Changes to a minibinder against a beta-propeller dehydrogenase

The site on this target, a beta-propeller glucose/arabinose dehydrogenase from Pseudonocardiaceae, poses a problem of mixed chemistry. Hydrophobic side chains lie among acidic and basic groups and exposed backbone, so a binder has to cover nonpolar surface while finding partners for the polar atoms it takes out of water. The binder here has 79 residues. Every structure and binding outcome described below is computed, and none is measured.

Target sequence: MAYAPPLRWTTAALIVLSLTGLTAVEGASAAPAPPASTSSHKPNLNAAPEVIATDIQMPWGLAILPGGDALITERQTSRILRIRQGHAPEPIRTIPDVYIPGGDGGLLGLDISPRFAQDNLVYVFFTAVGGESRIARFKLDSDEPLEVILAFTRGESHSGGRLKFGPDGMLYATVGDGHLSGSSQDLTNLNGKILRITPDGRPAPGNPFPNSPVWTYGHRNLEGLAWDAQGRMYASEFGEDAVDEINLIRPGRNYGWPMVEGFGDTDNGRLTNPLITFPTADASPAGIAISGNTLYMAALRGERLWTMPLVKGRIGQPTEHFQGVYGRLRTVEIAPDGALWLTTSNHPRQPREGDDRILRFPAR

Starting binder: EDEYTLELIKRTNEKGEKRYFLRSPDDDEDDDESDFEDDDENYATVRFKVPKKSPYGDGSAYKNPEVRKKIREAQKKLQ

Folding the sequences together gives this model.
Amino acid sequence: MAYAPPLRWTTAALIVLSLTGLTAVEGASAAPAPPASTSSHKPNLNAAPEVIATDIQMPWGLAILPGGDALITERQTSRILRIRQGHAPEPIRTIPDVYIPGGDGGLLGLDISPRFAQDNLVYVFFTAVGGESRIARFKLDSDEPLEVILAFTRGESHSGGRLKFGPDGMLYATVGDGHLSGSSQDLTNLNGKILRITPDGRPAPGNPFPNSPVWTYGHRNLEGLAWDAQGRMYASEFGEDAVDEINLIRPGRNYGWPMVEGFGDTDNGRLTNPLITFPTADASPAGIAISGNTLYMAALRGERLWTMPLVKGRIGQPTEHFQGVYGRLRTVEIAPDGALWLTTSNHPRQPREGDDRILRFPAR
Amino acid sequence: EDEYTLELIKRTNEKGEKRYFLRSPDDDEDDDESDFEDDDENYATVRFKVPKKSPYGDGSAYKNPEVRKKIREAQKKLQ
Repeated sequence: MAYAPPLRWTTAALIVLSLTGLTAVEGASAAPAPPASTSSHKPNLNAAPEVIATDIQMPWGLAILPGGDALITERQTSRILRIRQGHAPEPIRTIPDVYIPGGDGGLLGLDISPRFAQDNLVYVFFTAVGGESRIARFKLDSDEPLEVILAFTRGESHSGGRLKFGPDGMLYATVGDGHLSGSSQDLTNLNGKILRITPDGRPAPGNPFPNSPVWTYGHRNLEGLAWDAQGRMYASEFGEDAVDEINLIRPGRNYGWPMVEGFGDTDNGRLTNPLITFPTADASPAGIAISGNTLYMAALRGERLWTMPLVKGRIGQPTEHFQGVYGRLRTVEIAPDGALWLTTSNHPRQPREGDDRILRFPAR
Repeated sequence: EDEYTLELIKRTNEKGEKRYFLRSPDDDEDDDESDFEDDDENYATVRFKVPKKSPYGDGSAYKNPEVRKKIREAQKKLQ
């Protein structure tokens, strides 16, 4: 069977929602420390960046391979490109059945298996024909067909689409509310959620809801995930009219959308407020990454990179970098060597000559 | 109780432009707030209390006129 079953999430037999959220904090904090980003080497944002690639069409997902090459997704062409320094970007696969229902869909998140050296697996998130989003995998440098490991109903926009393997070896995915805001509170569907699944597409062991891939709920639209060295999980999230935000992600928690945008009433602790909010003009946050005790946030509308100190799951005062210099920024990743990789997203509205680009800021 | 505390942060960038952010202050007062690395010259902060409930609907603080008024008052204190 070449695909994951489309759904059994439409029928919830259990309602044990609030109790699971209350006890889930232990599981999140027990994750093993990731080997990357624990280095004392930090990105040097004052250094001139290397331009690793140019003329890319809406790069979205980015993963850095053990040898230093990178893979990226192109959102609207549905291509995966291999990026080798000193070479033109190389298309290596076009993902079938990609459908762009609105302004933010397409071929989105990409990550590599935590066992990539052994299994050569690449994972992608895309919006598909037939009204669904799909998480799928394939072997790099192989003609084997794409395997869909999870498929679920999508809306017209607010696709989310970030994929990252966590320090626990499970695959996390951000799924926006599908522009159906009430769905975020409905545990019988996967819209407005952060998902945690096995590499085979099954609900991960220890998930807070029975037989469900749902890790957290009550989200609007999210494009960034990162973990600190202690395994605390952070997500960036687009608001509607007022603010954008960064959340500390704890299993089973409800982040309050659509009842709350940004800070608000926690309903006696049933809803979780963010760590910090941003005016929407200064943000539209997409990818995030963490190196040492610093969170890096790429901003689309804000056309800048934000840095924020982290201490014990608390977030400090933001500092902006590169405002307007590279335009809209979507994806930031910390490489194993401590460098920061950053992608632009200026197509189609305001591309500059040579856009879109991948920039690399060296480690100190 | 019926209120919670927010902290308004003003950041002034190298061009002299001001940006404002809201965060939940760490109400665990036994933690040293100096744990954060920051450049105090470019930041100013003020704390203020907001009601938990909105008389006009759901729980979004930014849709509550009283909260918006307090944010504006906090901004004036930081000017």

Each mutant is made from and compared with the reference, meaning the best design so far. Residues numbered up to 79 belong to the binder, and those above 200 to the target.

The first mutant has histidine in place of Arg23, in the binder's second strand. The arginine lies against target Ile276 and hydrogen-bonds to the backbone of Ile315. Predicted binding is weaker. The mutant cannot be placed reliably on the target, so its contacts are unknown, but histidine may be too short to reach that backbone.

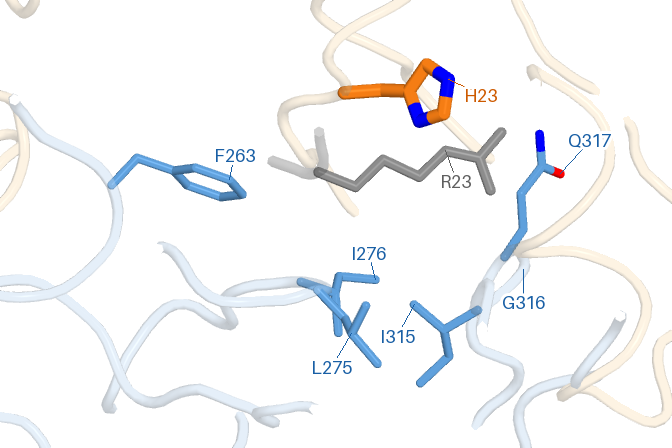
Histidine (orange) in place of Arg23 (gray), overlaid on the reference pose, with target Phe263, Ile276 and Ile315 among the residues in blue. Throughout, dashed lines are the polar contacts of just the one model drawn; a bond that most other predictions lack is treated as absent in the text.

On the same strand, histidine goes in place of Tyr20, which only grazes target Pro279. The change is predicted to be harmful. No dependable bound arrangement emerges, and the tyrosine's marginal contact does not explain the loss. It may support the binder's own fold.

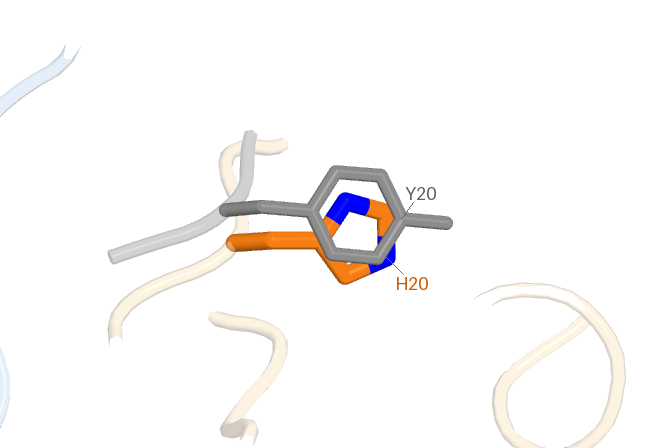
Histidine in place of Tyr20, overlaid on the reference pose, with no target residue near enough to draw.

The next mutant combines glycine in place of Asn13 with lysine in place of Arg23. Asn13, in the first strand, touches and hydrogen-bonds to target Glu320, while Arg23 meets Ile276 and Ile315. Predicted affinity is lower, and the starting design remains the reference. The binder's placement is again uncertain. Glycine could loosen the strand, and lysine lacks arginine's broad hydrogen-bonding head, but the two effects cannot be separated.

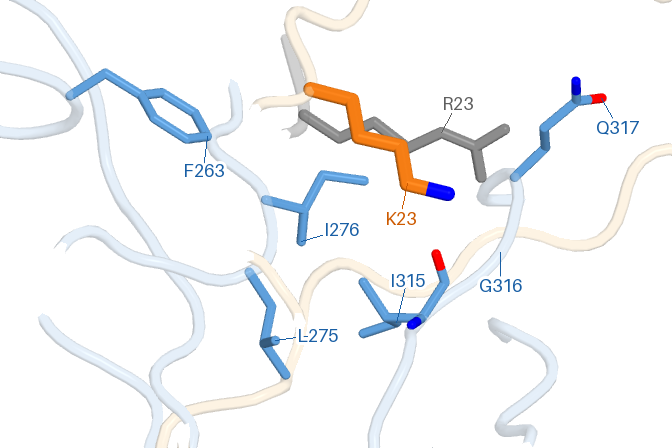
Lysine in place of Arg23, overlaid on the reference pose near target Ile276 and Ile315.

Two loop changes come together: aspartate in place of Glu37, which has no lasting target contact, and lysine in place of Gly59, whose backbone hydrogen-bonds to those of target Met259 and Asp265. The modelled interaction gets stronger, and both changes enter the reference. Lys59 keeps the backbone bonds and also rests against Asp265, while Asp37 stays unengaged and binder Tyr4 eases off Gly264. The contacts point to the lysine, though this mutant alone cannot assign the credit.

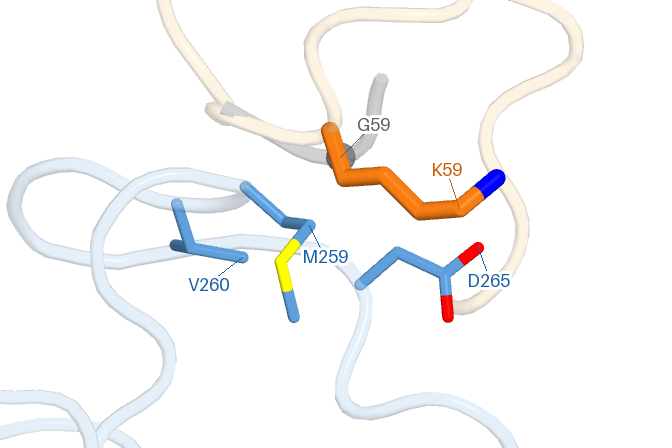
Lysine in place of Gly59, beside target Met259, Val260 and Asp265.

Leucine is then tried in place of Asp35, a loop residue that touches target Val311 and forms a salt bridge with Arg314. Predicted affinity is higher, and the leucine is kept. It gives up the salt bridge but stays against Val311, plausibly a better neighbor for a hydrocarbon than for a carboxylate. Elsewhere binder Phe36 leaves Arg314, and Arg11 gains a salt bridge with Glu320, which may contribute to the benefit.

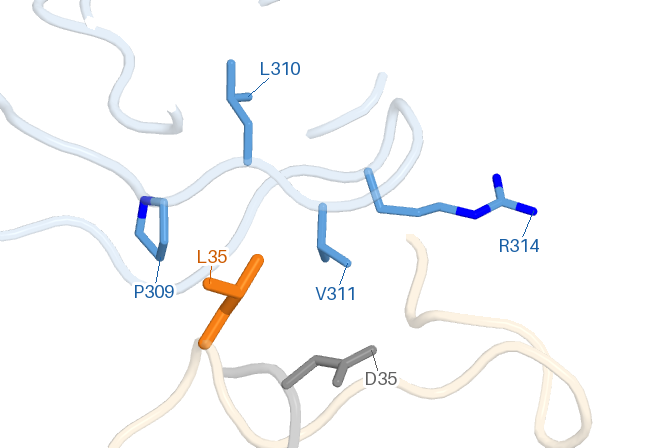
Leucine in place of Asp35, with target Pro309, Leu310, Val311 and Arg314.

In the first strand, phenylalanine goes in place of Tyr4, which now only brushes target Phe263, Gly264 and Asn273. The modelled interaction gets weaker, so tyrosine stays. Phenylalanine makes the same faint contacts, which leaves the value of the hydroxyl unexplained.

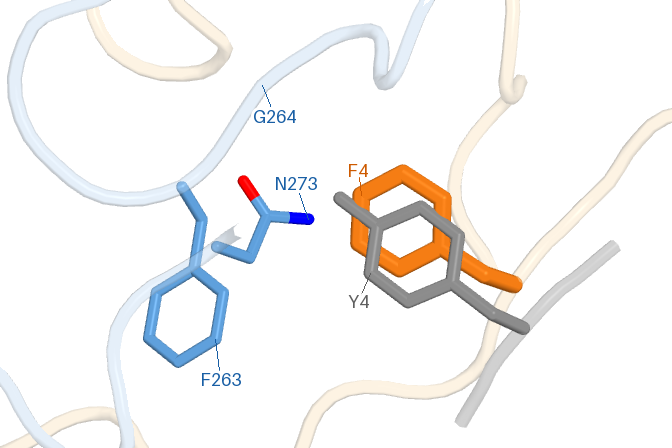
Phenylalanine in place of Tyr4, near target Phe263, Gly264 and Asn273.

The following mutant has glutamine in place of Ser24, a second-strand residue that touches target Phe263 and shares a backbone hydrogen bond with Leu275. This is predicted to be helpful, and the mutant becomes the reference. Gln24 keeps the Phe263 contact without the backbone bond. Binder Arg19 gains a salt bridge with Glu320 and a hydrogen bond to Gln323, Phe21 shifts from Pro279 to Ile276, and Arg11 and Phe36 lose some packing. The gain may come from this resettling of the strand.

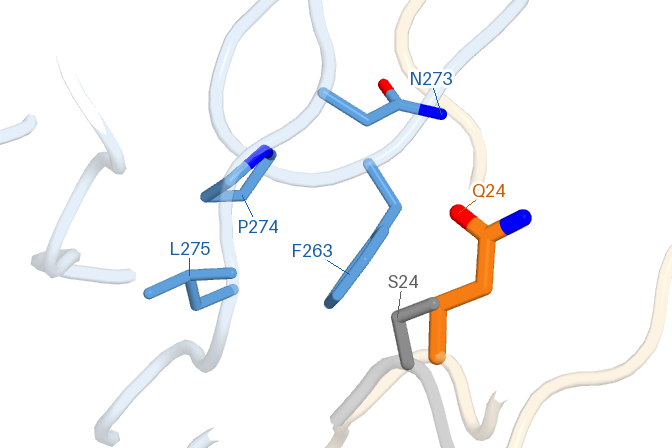
Glutamine in place of Ser24, with target Phe263, Asn273, Pro274 and Leu275.

Nearby, glutamine in place of Phe21 is paired with valine in place of Arg23. Phe21 sits among target Ile276, Phe278, Trp306 and Pro318, and Arg23 still spans Ile276 and the Ile315 backbone. Predicted binding is weaker, and neither change is kept. Gln21 hydrogen-bonds to the Thr277 backbone but abandons the hydrophobic cluster. Val23 retains only Ile276, and Arg19 loses its salt bridge with Glu320. Removing the ring is a likely cost, though its share is not isolated.

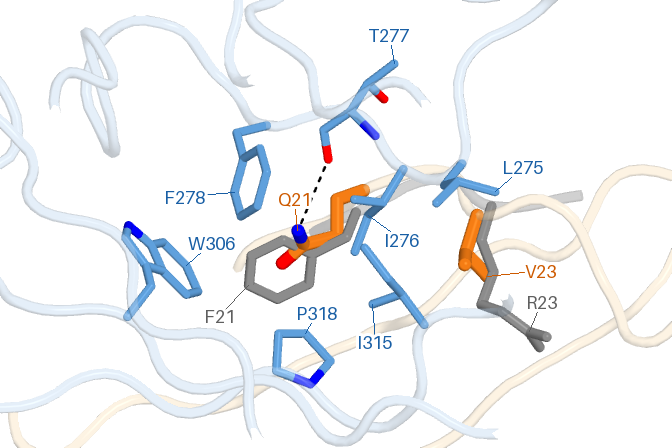
Glutamine in place of Phe21 and valine in place of Arg23, with target Ile276, Thr277, Phe278, Trp306, Ile315 and Pro318.

Back in the first strand, histidine goes in place of Arg11, which lies on target Thr319 and forms a salt bridge with Glu320. Predicted binding is stronger, and His11 is carried forward. Its ring rests against Glu320 without a salt bridge. Binder Leu35 gains a backbone hydrogen bond with Gln317 and Phe21 regains Pro279, while Ile9 leaves Gln317 and Arg19 leaves Gln323. With Arg19 already pairing with Glu320, a compact neighbor may fit better than another arginine.

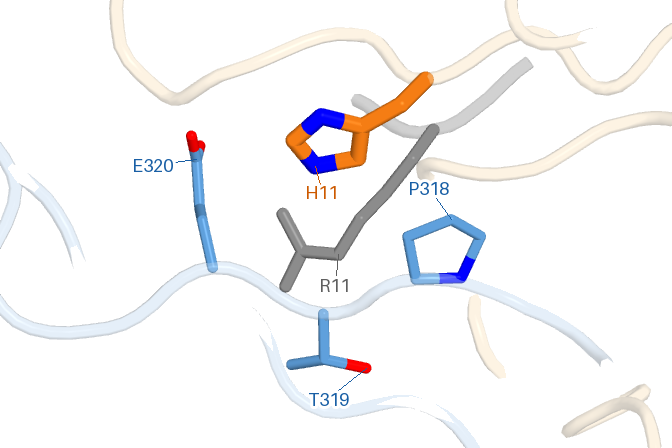
Histidine in place of Arg11, beside target Pro318, Thr319 and Glu320.

Glycine now returns in place of Lys59, which lies against target Asp265 and bonds through its backbone to Met259 and Asp265. Predicted affinity is much lower. Gly59 keeps only the Asp265 bond, and the hydrogen bonds from binder Lys53 to Asn268 and from Ser54 to Asp265 disappear. Because Asp37 is still present, this isolates the lysine's value in the current design, where it probably helps seat the whole loop.

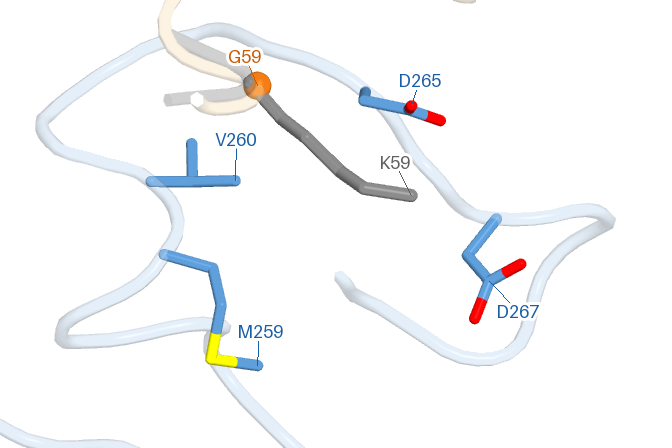
Glycine in place of Lys59, with target Met259, Val260, Asp265 and Asp267.

From the same reference, methionine goes in place of Lys59 and its contacts with target Met259 and Asp265. The change is predicted to be harmful, though less so than glycine. Methionine touches Met259, Asp265, Asp267 and Leu271 but loses the backbone bond to Met259. Taken together, the variants suggest that a long side chain helps here and that a positive charge suits this acidic target loop better than wider nonpolar contact.

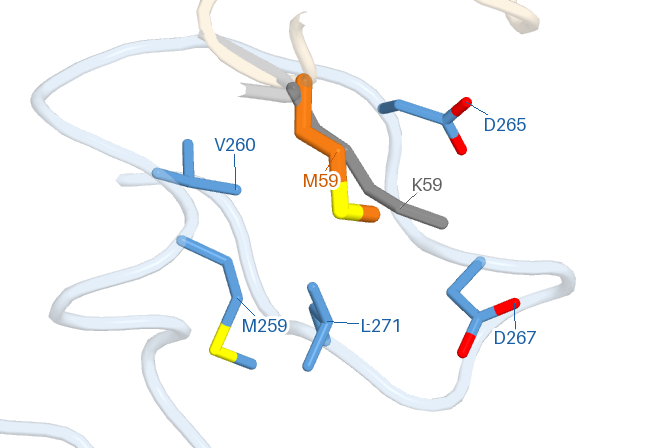
Methionine in place of Lys59, among target Met259, Asp265, Asp267 and Leu271.

Another loop mutant has glycine in place of Lys53, which hydrogen-bonds to target Asn268. The modelled interaction gets much weaker, and the reference stands. Gly53 only skims Asp265, and the neighboring Ser54 loses its backbone bond to that residue. Lost charge, lost hydrogen bonding and added flexibility could all loosen the loop.

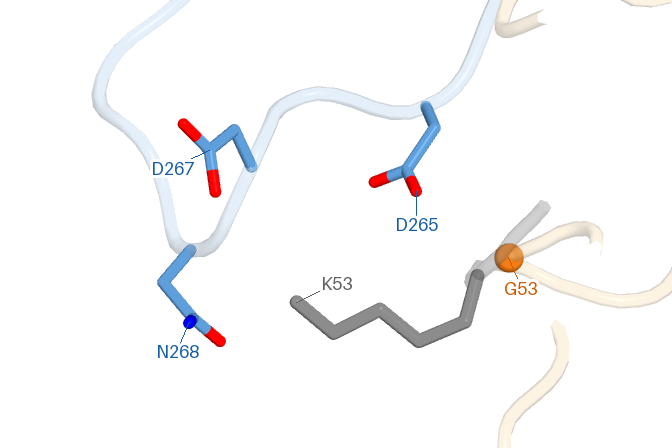
Glycine in place of Lys53, near target Asp265, Asp267 and Asn268.

Leucine in place of Asp40 is combined with tyrosine in place of Lys52. Both are loop residues at the fringe of the interface, Asp40 by target Gln317 and Lys52 by Asp265 and Thr266. Predicted binding is far weaker, so both changes are dropped. Leu40 finds no stable partner, Tyr52 rests on Thr266, and Lys59 gains a salt bridge with Asp267. However, binder Phe21 loses Ile276, and Leu35 loses Arg314 and Ile315. Those losses may outweigh the gains, but which change causes them is unresolved.

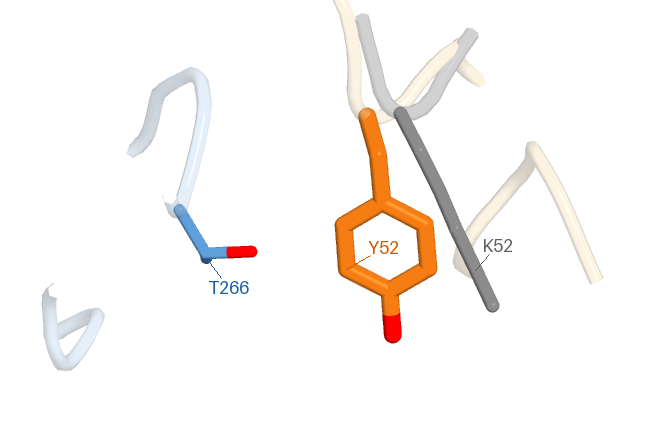
Tyrosine in place of Lys52, beside target Thr266.

A further mutant has glutamine in place of both Asp26 and Lys53, loop residues that respectively touch target Arg314 and hydrogen-bond to Asn268. The pair is predicted to be very harmful. Gln26 scarcely reaches Arg314, and Gln53 makes only glancing contact with Asp265. Despite new contacts from binder Tyr4, Ile9 and Gln24, Glu29 leaves Arg314, and the backbone bonds from Ser54 to Asp265 and from Lys59 to Met259 are lost. Each change removes a charge that complements the nearby target surface, so either could contribute.

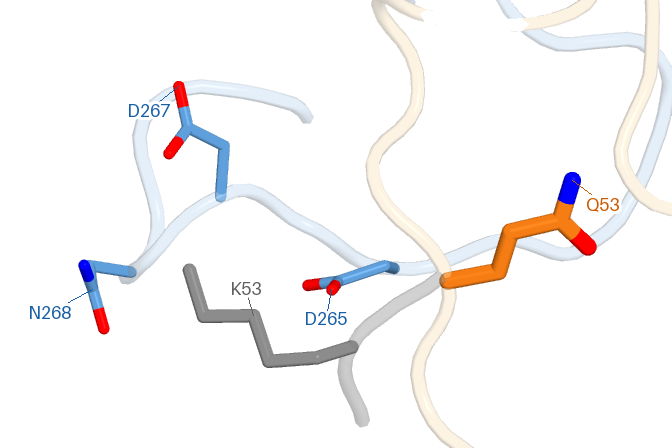
Glutamine in place of Lys53, near target Asp265, Asp267 and Asn268.

The best design overall is the reference carrying His11, Gln24, Leu35, Asp37 and Lys59. Its predicted binding is far stronger than that of the starting binder, and its interface is modelled with confidence.

Final binder: EDEYTLELIKHTNEKGEKRYFLRQPDDDEDDDESLFDDDDENYATVRFKVPKKSPYGDKSAYKNPEVRKKIREAQKKLQ

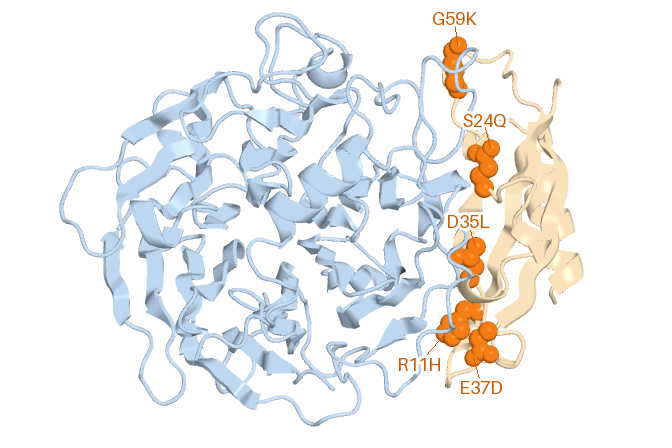
The final complex, with the target in pale blue, the binder in pale orange and the changed side chains as orange spheres.

Against this target, the predictions favor a binder strand that pairs its backbone with target Thr277 at position 22, presents an aromatic ring at 21 to the cluster around Phe278 and Trp306, and reaches the Ile315 backbone with arginine at 23. Binder Leu6, Leu22, Gln24 and Ala61 cover target Phe263. The acidic target loop around Asp265 is best met by lysines at 53 and 59, supported by backbone hydrogen bonds. Elsewhere the favored design has leucine at 35 against Val311, acidic residues at 26, 29 and 32 around Arg314, and histidine at 11 with arginine at 19 beside Glu320.

The predictions disfavor the neutral replacements tried for either lysine, shorter side chains at 23, and the tested changes to Tyr4 and Tyr20, even though those tyrosines hardly meet the target. They also caution against judging a change by its local contacts, since giving up a salt bridge can raise predicted affinity and wider packing can accompany a fall.